Binder edits against the phosphohistidine phosphatase SixA of Rhodospirillales

The target is phosphohistidine phosphatase SixA from Rhodospirillales, possibly one domain of the full protein, and the binder is a small designed protein.

Target sequence: MHLYLVQHGDALPKDEDPNRPLSEKGRQDVGRMAAFLARTRPSISRVVHSGKGRAIQTALAFAETMGPGRILEEAIEGLAPDDSPTIVADVVNGWTEDTMLVGHLPHLSGLAGLLLTGEADETIVYFQPGTVLCLEHGENGHGWSVTWAVRPELLGG

Starting binder: MLTPREEFEQIKKEAAEIIRNGEPAGSFMVSLEAMFAKFGLSEKERQKYWNKYDNFLLELFKELREQ

Modelled complex:
């Protein structure tokens, strides 16, 4: 089973737009990443996010590109930037379908550390806006391992 | 000769057809960006069209989720 941890794309600063939508750079980075992933025909059934506008916009871009009509976006609790990663980690460990999760720093870094090492305060992955980290959960409760991580700059961003 | 609004409606129409049929739709951002460049739209105008497109997608995905 695969889990895709995504940092939302670059967003406008609050003093430019209080709603902090994705910047044009953010949309381009996310679009390239989504097109890249779509070529692998991932068996993702849903894209979950925090409910914040920039995360919603990121989730929509991935869902539209990878599997329109088949991959649906959904807001879940526990993904805000300052939420504890412990609650979401417990929820993620109960998932049975491949899922993409769009989140924020520092939460996402803590979640990755918790899933990979058991320690939320270990920085294992350096996320940037638009980064996708793919994790695989071993059968029979072996825990999570990294399969790959890609930043938008590797795709021309 | 189409206006920016008319081209935007055409892009949404094509996106909706592809999305409802379940086909990968990975080029609509490119279509919007090409439209923005064609008409020389300002940054503020481009953000308005992005917001409209996002709302269109949210409504479409809500519709599909409720089927």
């Amino acid at each position: 089973m695969h889990l895709y941890l995504v940092q939302h794309g670059d967003a406008l600063p609050k003093d430019e737009d209080p709603n902090r939508p994705l910047s044009e750079k953010g949309r381009q980075d996310v679009g390239r990443m989504a097109a890249f992933l779509a070529r692998t025909r991932p068996s993702i059934s849903r894209v979950v996010h925090s409910g914040k506008g920039r995360a919603i916009q990121t989730a929509l871009a991935f869902a539209e590109t990878m599997g329109p009509g088949r991959i649906l976006e959904e807001a879940i609790e526990g993904l805000a930037p300052d939420d504890s990663p412990t609650i979401v980690a417990d929820v993620v460990n109960g998932w049975t379908e491949d899922t993409m999760l769009v989140g924020h720093l520092p939460h996402l870094s803590g979640l990755a550390g918790l899933l990979l090492t058991g320690e939320a305060d270990e920085t294992i992955v350096y996320f940037q806006p638009g980064t996708v980290l793919c994790l695989e959960h071993g059968e029979n409760g072996h825990g999570w391992s990294v399969t790959w991580a890609v930043r938008p700059e590797l795709l021309g961003g | 000769m189409l206006t920016p609004r008319e081209e935007f409606e055409q892009i949404k129409k094509e996106a909706a057809e592809i999305i409802r049929n379940g086909e990968p739709a990975g080029s609509f951002m490119v279509s919007l960006e090409a439209m923005f460049a064609k008409f020389g739209l300002s940054e503020k105008e481009r953000q308005k069209y992005w917001n409209k497109y996002d709302n269109f997608l949210l409504e479409l995905f809500k519709e599909l989720r409720e089927q």

The structures and the effects on binding given here are all computed by a structure prediction model; they are presumably reasonable guesses, and none has been measured.

The first mutant carries two edits, M29F and M35L, both on the binder's second helix. In the starting design, M29 lies against R27 and Q28 of the target, while M35 has no steady contact with it. Together, M29F and M35L are predicted to render the binder much less potent at binding the target than the parent, so the starting design remains the parent. The model settles on no clear placement for the mutant, so there are no new contacts to read. The stiff, bulky ring of F29 may suit this polar patch less well than flexible methionine, but M35L came along with it and the two effects can't be separated.

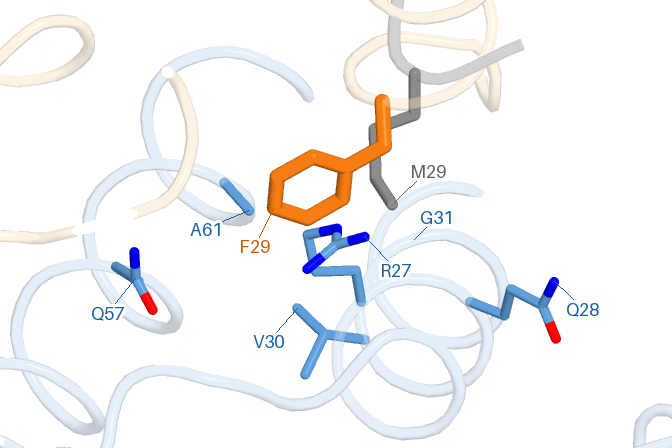
Close-up of M29F with target residues R27, Q28 and A61 among those drawn; the old side chain is gray, the new one orange and the target's residues blue. The close-ups each come from a single predicted structure, whose polar contacts are dashed; the text follows the consensus of the predictions, so the two can differ.

The next mutant changes the same methionine, this time alone and to a charged residue: M29R. The old side chain rests on the target's R27 and Q28. Carrying M29R, the binder is probably a far stronger binder than the parent, and it becomes the new parent. R29 forms a salt bridge with the target's E64 and packs on A61, though it also sits near the like charge of R27. Elsewhere, the binder's Q47 now hydrogen-bonds to the backbone of L22, and N51 bonds to Q57. The likely reason is the new pairing of opposite charges with E64, which methionine can't offer.

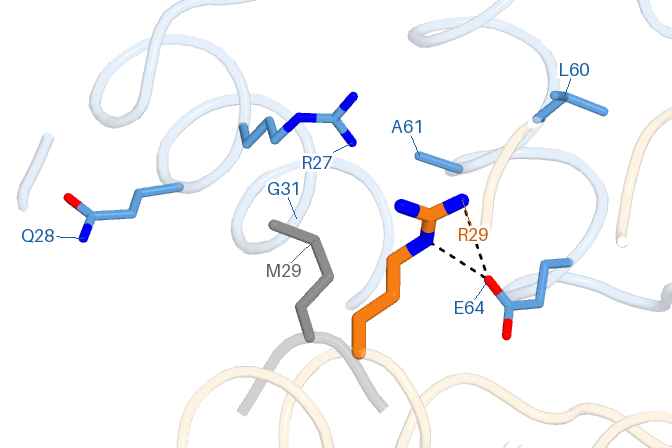
Close-up of M29R, with target residues R27, A61 and E64 among those drawn.

L57F is on the third helix, where L57 packs on the target's L60 and E64. The edit keeps the position hydrophobic but swaps a branched side chain for a larger aromatic ring. With L57F introduced, the predicted affinity of the binder for the target falls sharply, and the parent stays. No dependable pose comes out of the model. One inference is that the space beside L60 and E64 is too tight for the ring.

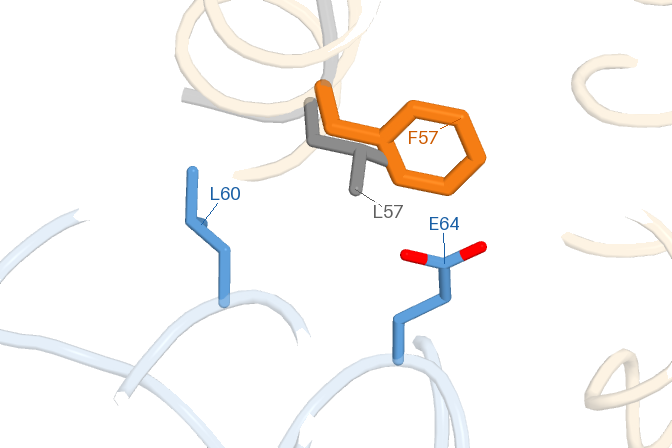
Close-up of L57F beside target residues L60 and E64.

Q47K also falls on the third helix. Q47 reaches the target's L22 with a side-chain hydrogen bond to its backbone, and the edit puts a positive charge there. Under Q47K, the interface with the target is expected to become neither stronger nor weaker, and the parent is kept. K47 gives up L22 and makes a salt bridge with D17 instead. R65 of the binder gains contacts with L72 and E74, while N51 loses its bond to Q57. A fair reading is that one polar contact replaces another, with little net change.

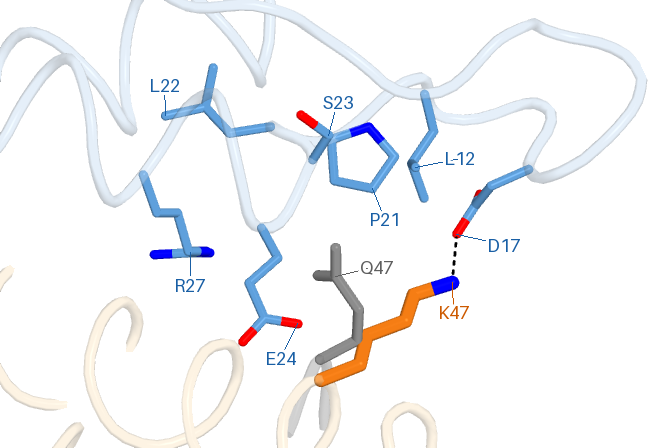
Close-up of Q47K, with target residues D17, L22 and E24 among those drawn.

R29K returns to position 29, where R29 pairs with the target's E64 and packs on A61. Lysine keeps the positive charge on a differently shaped side chain. R29K is predicted to render the binder much less potent at binding the target than the parent, which is retained. K29 loses both E64 and A61 and only grazes R27, Q28 and G31, while the binder's F28 moves onto E64. Positive charge alone seems not to be enough here; arginine's larger, flatter head group probably matters too.

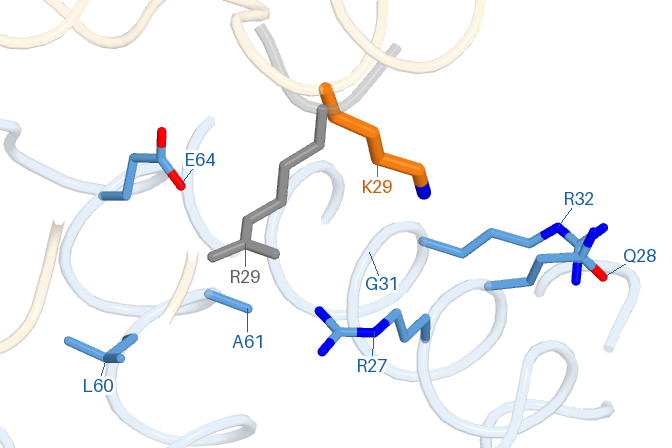
Close-up of R29K, with target residues R27, A61 and E64 among those drawn.

The next mutant pairs R29M with Q47M, turning two polar positions into methionine. In the parent, R29 holds E64 by a salt bridge and Q47 bonds to the backbone of L22. Carrying R29M and Q47M, the binder is probably a weaker binder than the parent, which carries on unchanged. M29 now packs on G31 and M47 on E24. The binder's E33 gains a hydrogen bond to Q28, and N51 one to R27, but these don't appear to make up for what is lost. The missing charge pair with E64 fits the result, as M29R gained by making it; the share due to Q47M is unknown.

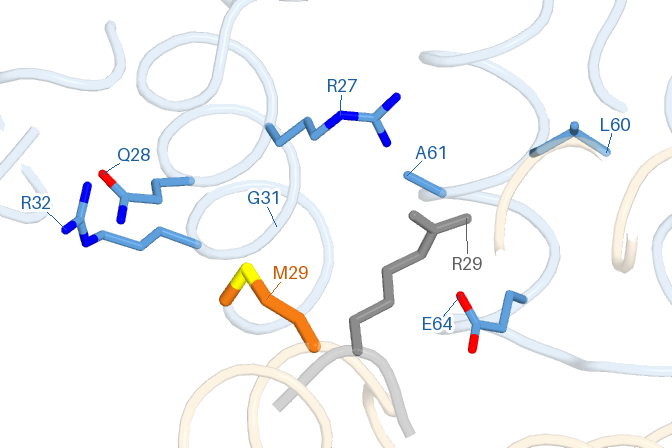
Close-up of R29M, with target residues G31, A61 and E64 among those drawn.

A25R and W50V come together in the next mutant. A25 is in the loop between the first two helices, where its backbone hydrogen-bonds with the backbone of the target's E64. W50, on the third helix, packs on R27. With A25R and W50V introduced, the affinity of the binder for the target is predicted to fall by a wide margin, and the parent stands. The model can't place this mutant with any certainty. Valine has no aromatic face to lay against R27, and arginine is far bulkier than alanine, so either edit could be at fault.

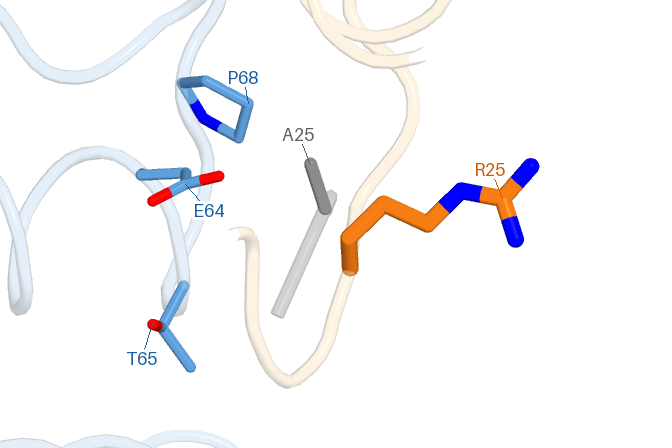
Close-up of A25R laid onto the parent's pose, with target residues E64, T65 and P68.

Y53P replaces a tyrosine in the third helix that both hydrogen-bonds to the target's E64 and packs on it. Under Y53P, the interface with the target will probably become much weaker, and the edit is dropped. Again the prediction gives no reliable arrangement. Proline has no backbone N-H to give to a helix and tends to break or kink one, so the damage may well go beyond the lost contact with E64.

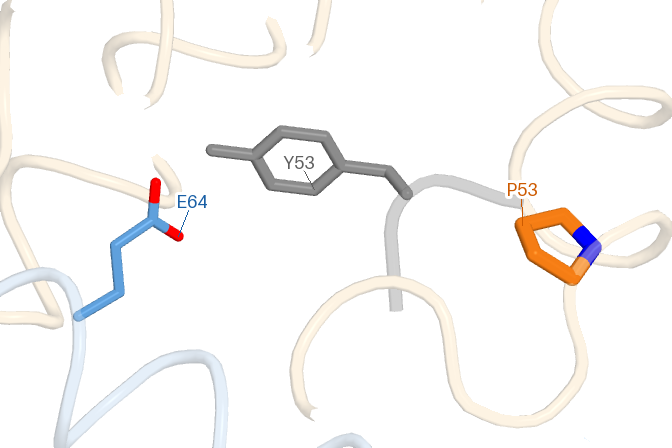
Close-up of Y53P laid onto the parent's pose, with target residue E64.

I19Y is on the first helix, where I19 packs on the target's P68. The edit exchanges an aliphatic side chain for an aromatic one with a hydroxyl. I19Y is predicted to render the binder more potent at binding the target than the parent, and it is carried forward. Y19 still packs on P68 and now also packs on E64 and hydrogen-bonds to it. The binder's F61 shifts from E73 to E64, and R65 loses its salt bridge with E73. The added polar and aromatic contacts plausibly outweigh that loss.

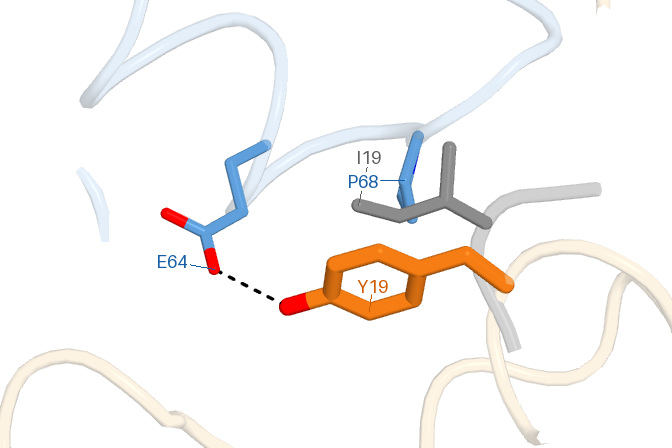
Close-up of I19Y with target residues E64 and P68.

A25S is a very small edit in the loop, adding a single hydroxyl. In the current parent, A25 has no steady contact with the target. Carrying A25S, the binder is probably a much weaker binder than the parent, which therefore stays. The model no longer finds a convincing pose, and nothing in the parent's contacts explains so large an effect.

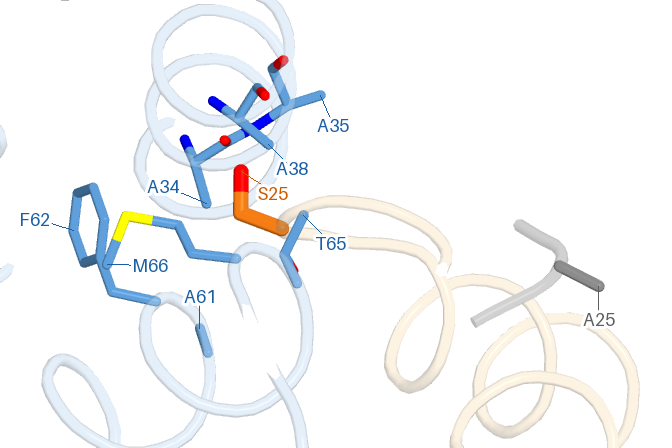
Close-up of A25S laid onto the parent's pose, with target residues A61 and T65 among those drawn.

L57K puts a positive charge at position 57, where the parent's leucine packs on the target's E64. On paper, lysine could pair with that acid. With L57K introduced, the predicted affinity of the binder for the target falls steeply, and the parent remains. K57 does form a salt bridge with E64 and packs on L60. But R29 loses its own salt bridge with E64 and its packing on A61, and turns to R27 and Q28. The two positive side chains may be competing for one acid.

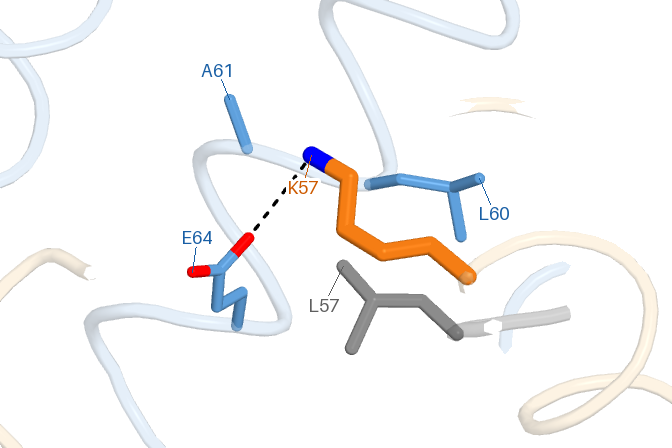
Close-up of L57K with target residues L60, A61 and E64.

R46H is on the third helix, where R46 makes a salt bridge with the target's E24. Under R46H, the interface with the target is modelled as neither stronger nor weaker, so the parent is kept. H46 hydrogen-bonds to E24 and packs on it. It seems that a polar contact with E24 can stand in for the full salt bridge.

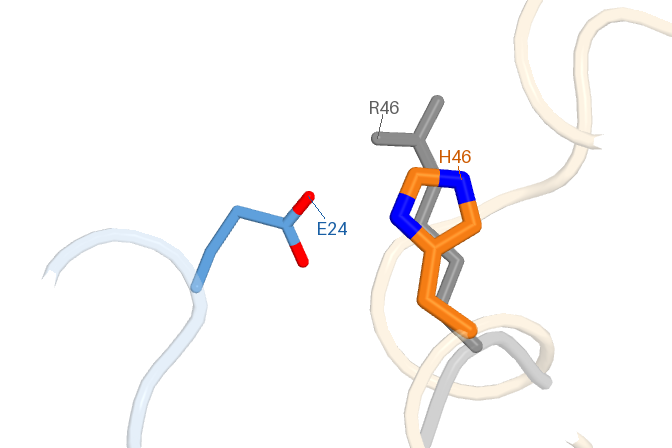
Close-up of R46H with target residue E24.

Y53L tests position 53 without disturbing the helix as proline would. Y53 packs on and hydrogen-bonds to the target's E64; leucine is hydrophobic, with neither ring nor hydroxyl. Y53L is predicted to render the binder far less potent at binding the target than the parent, and it is set aside. No trustworthy pose results. Leucine can't make the hydrogen bond to E64, which probably accounts for part of the loss.

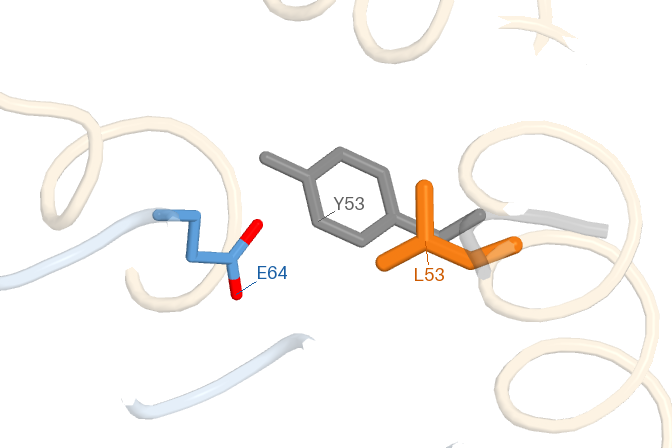
Close-up of Y53L with target residue E64.

D54N removes a negative charge while barely changing the side chain's size. D54 makes a salt bridge with the target's R27 and packs on L60. Carrying D54N, the binder is probably a far weaker binder than the parent, which holds its place. N54 still packs on L60, but the salt bridge is gone. The binder's R46 also loses E24, and F61 trades E64 for E73. Since the shape is nearly the same, the missing charge opposite R27 is the likeliest cause.

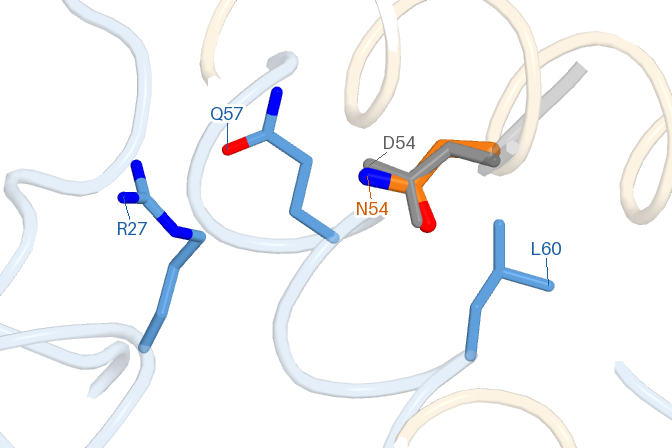
Close-up of D54N with target residues R27, Q57 and L60.

L57R tries the other long, positively charged side chain at position 57, in place of the leucine that packs on E64. With L57R introduced, the affinity of the binder for the target is expected to drop heavily, and the parent stays. Here the model offers no clear pose. As with lysine, a second positive charge close to R29 may be poorly placed.

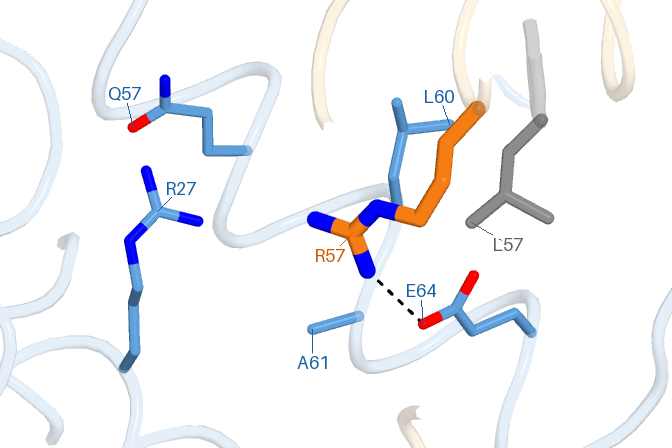
Close-up of L57R, with target residues L60, A61 and E64 among those drawn.

E33H is on the second helix, where E33 makes only slight contact with the target's Q28. Under E33H, the interface with the target will probably become much weaker, and the edit isn't kept. The predicted complex loses its definition, and so slight a contact doesn't explain why.

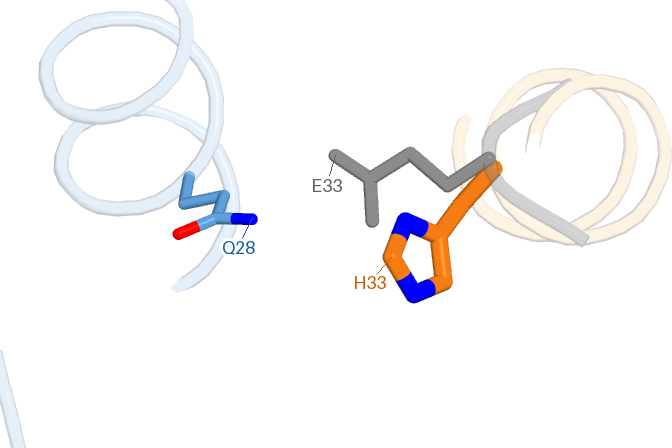
Close-up of E33H laid onto the parent's pose, with target residue Q28.

R46N revisits the salt bridge between R46 and the target's E24, with a shorter and uncharged side chain. R46N is predicted to render the binder equally potent at binding the target, so the parent is unchanged. N46 hydrogen-bonds to E24, while the binder's L58 loses its packing on I56. As with histidine, a hydrogen bond to E24 appears to be enough.

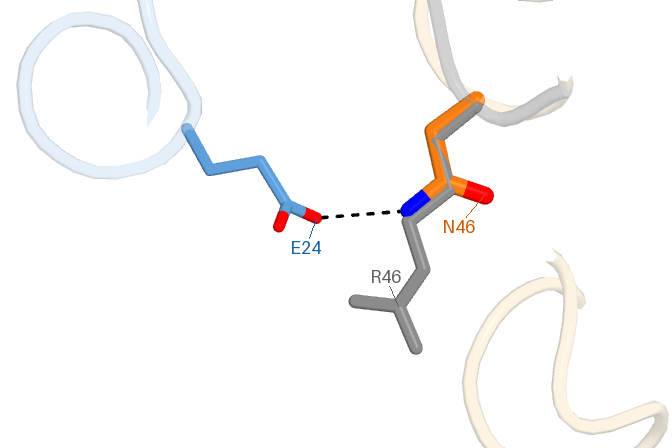
Close-up of R46N with target residue E24.

The last mutant combines I18A, on the first helix, with A25S, the loop edit already seen alone. Neither I18 nor A25 has a steady contact with the target in the parent. Carrying I18A and A25S, the binder is probably a stronger binder than the parent, and it replaces it. A18 still has no steady contact, and S25 just brushes E64 and T65. F61 gains packing on G69, and R65 a salt bridge with E73. As A25S alone fared so badly, its effect seems to depend on residue 18, but I18A was never tried alone and the contacts don't show how the two work together.

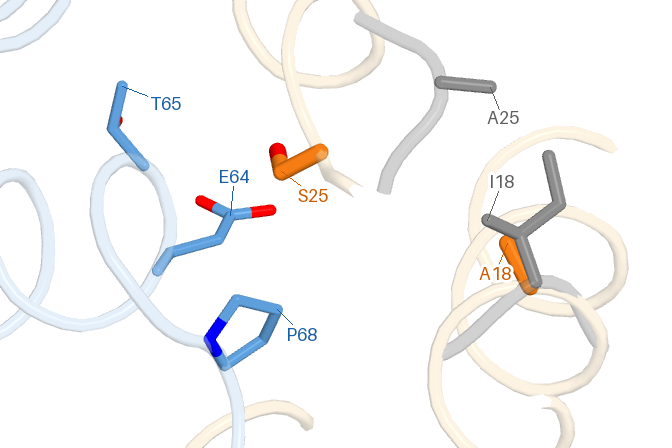
Close-up of I18A and A25S, with the old binder laid onto the new pose and target residues E64, T65 and P68.

This last mutant is the overall best, and is predicted to bind far more strongly than the starting design. It carries I18A, I19Y, A25S and M29R.

Final binder: MLTPREEFEQIKKEAAEAYRNGEPSGSFRVSLEAMFAKFGLSEKERQKYWNKYDNFLLELFKELREQ

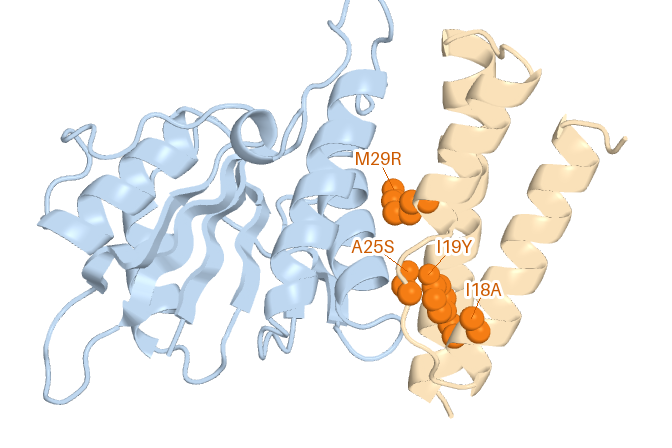
The whole final complex, with the target pale blue, the binder pale orange and the side chains that differ from the start shown as orange spheres.

What this target wants, as far as the predictions go, is a binder built around its E64. Position 29 favors arginine, which pairs with E64 and packs on A61; lysine loses both contacts, and methionine does worse too. Position 19 favors tyrosine, which covers P68 and also reaches E64. Position 53 favors tyrosine as well, and neither leucine nor proline replaces it. Position 57, right beside these, favors leucine: phenylalanine, lysine and arginine all cost a great deal, so extra bulk or a second positive charge is best avoided there.

Around that center, the target's R27 calls for a negative charge, and D54 supplies it where asparagine does not. W50 also packs on R27, but it was only changed along with A25, so its importance is likely rather than shown. E24 is more forgiving: arginine, histidine and asparagine at position 46 all do about equally well by making a polar contact. Position 47 accepts lysine in place of glutamine, while methionine there was only tried beside R29M. E33 is best left alone, though its contacts don't say why, and serine at position 25 is favored only together with I18A.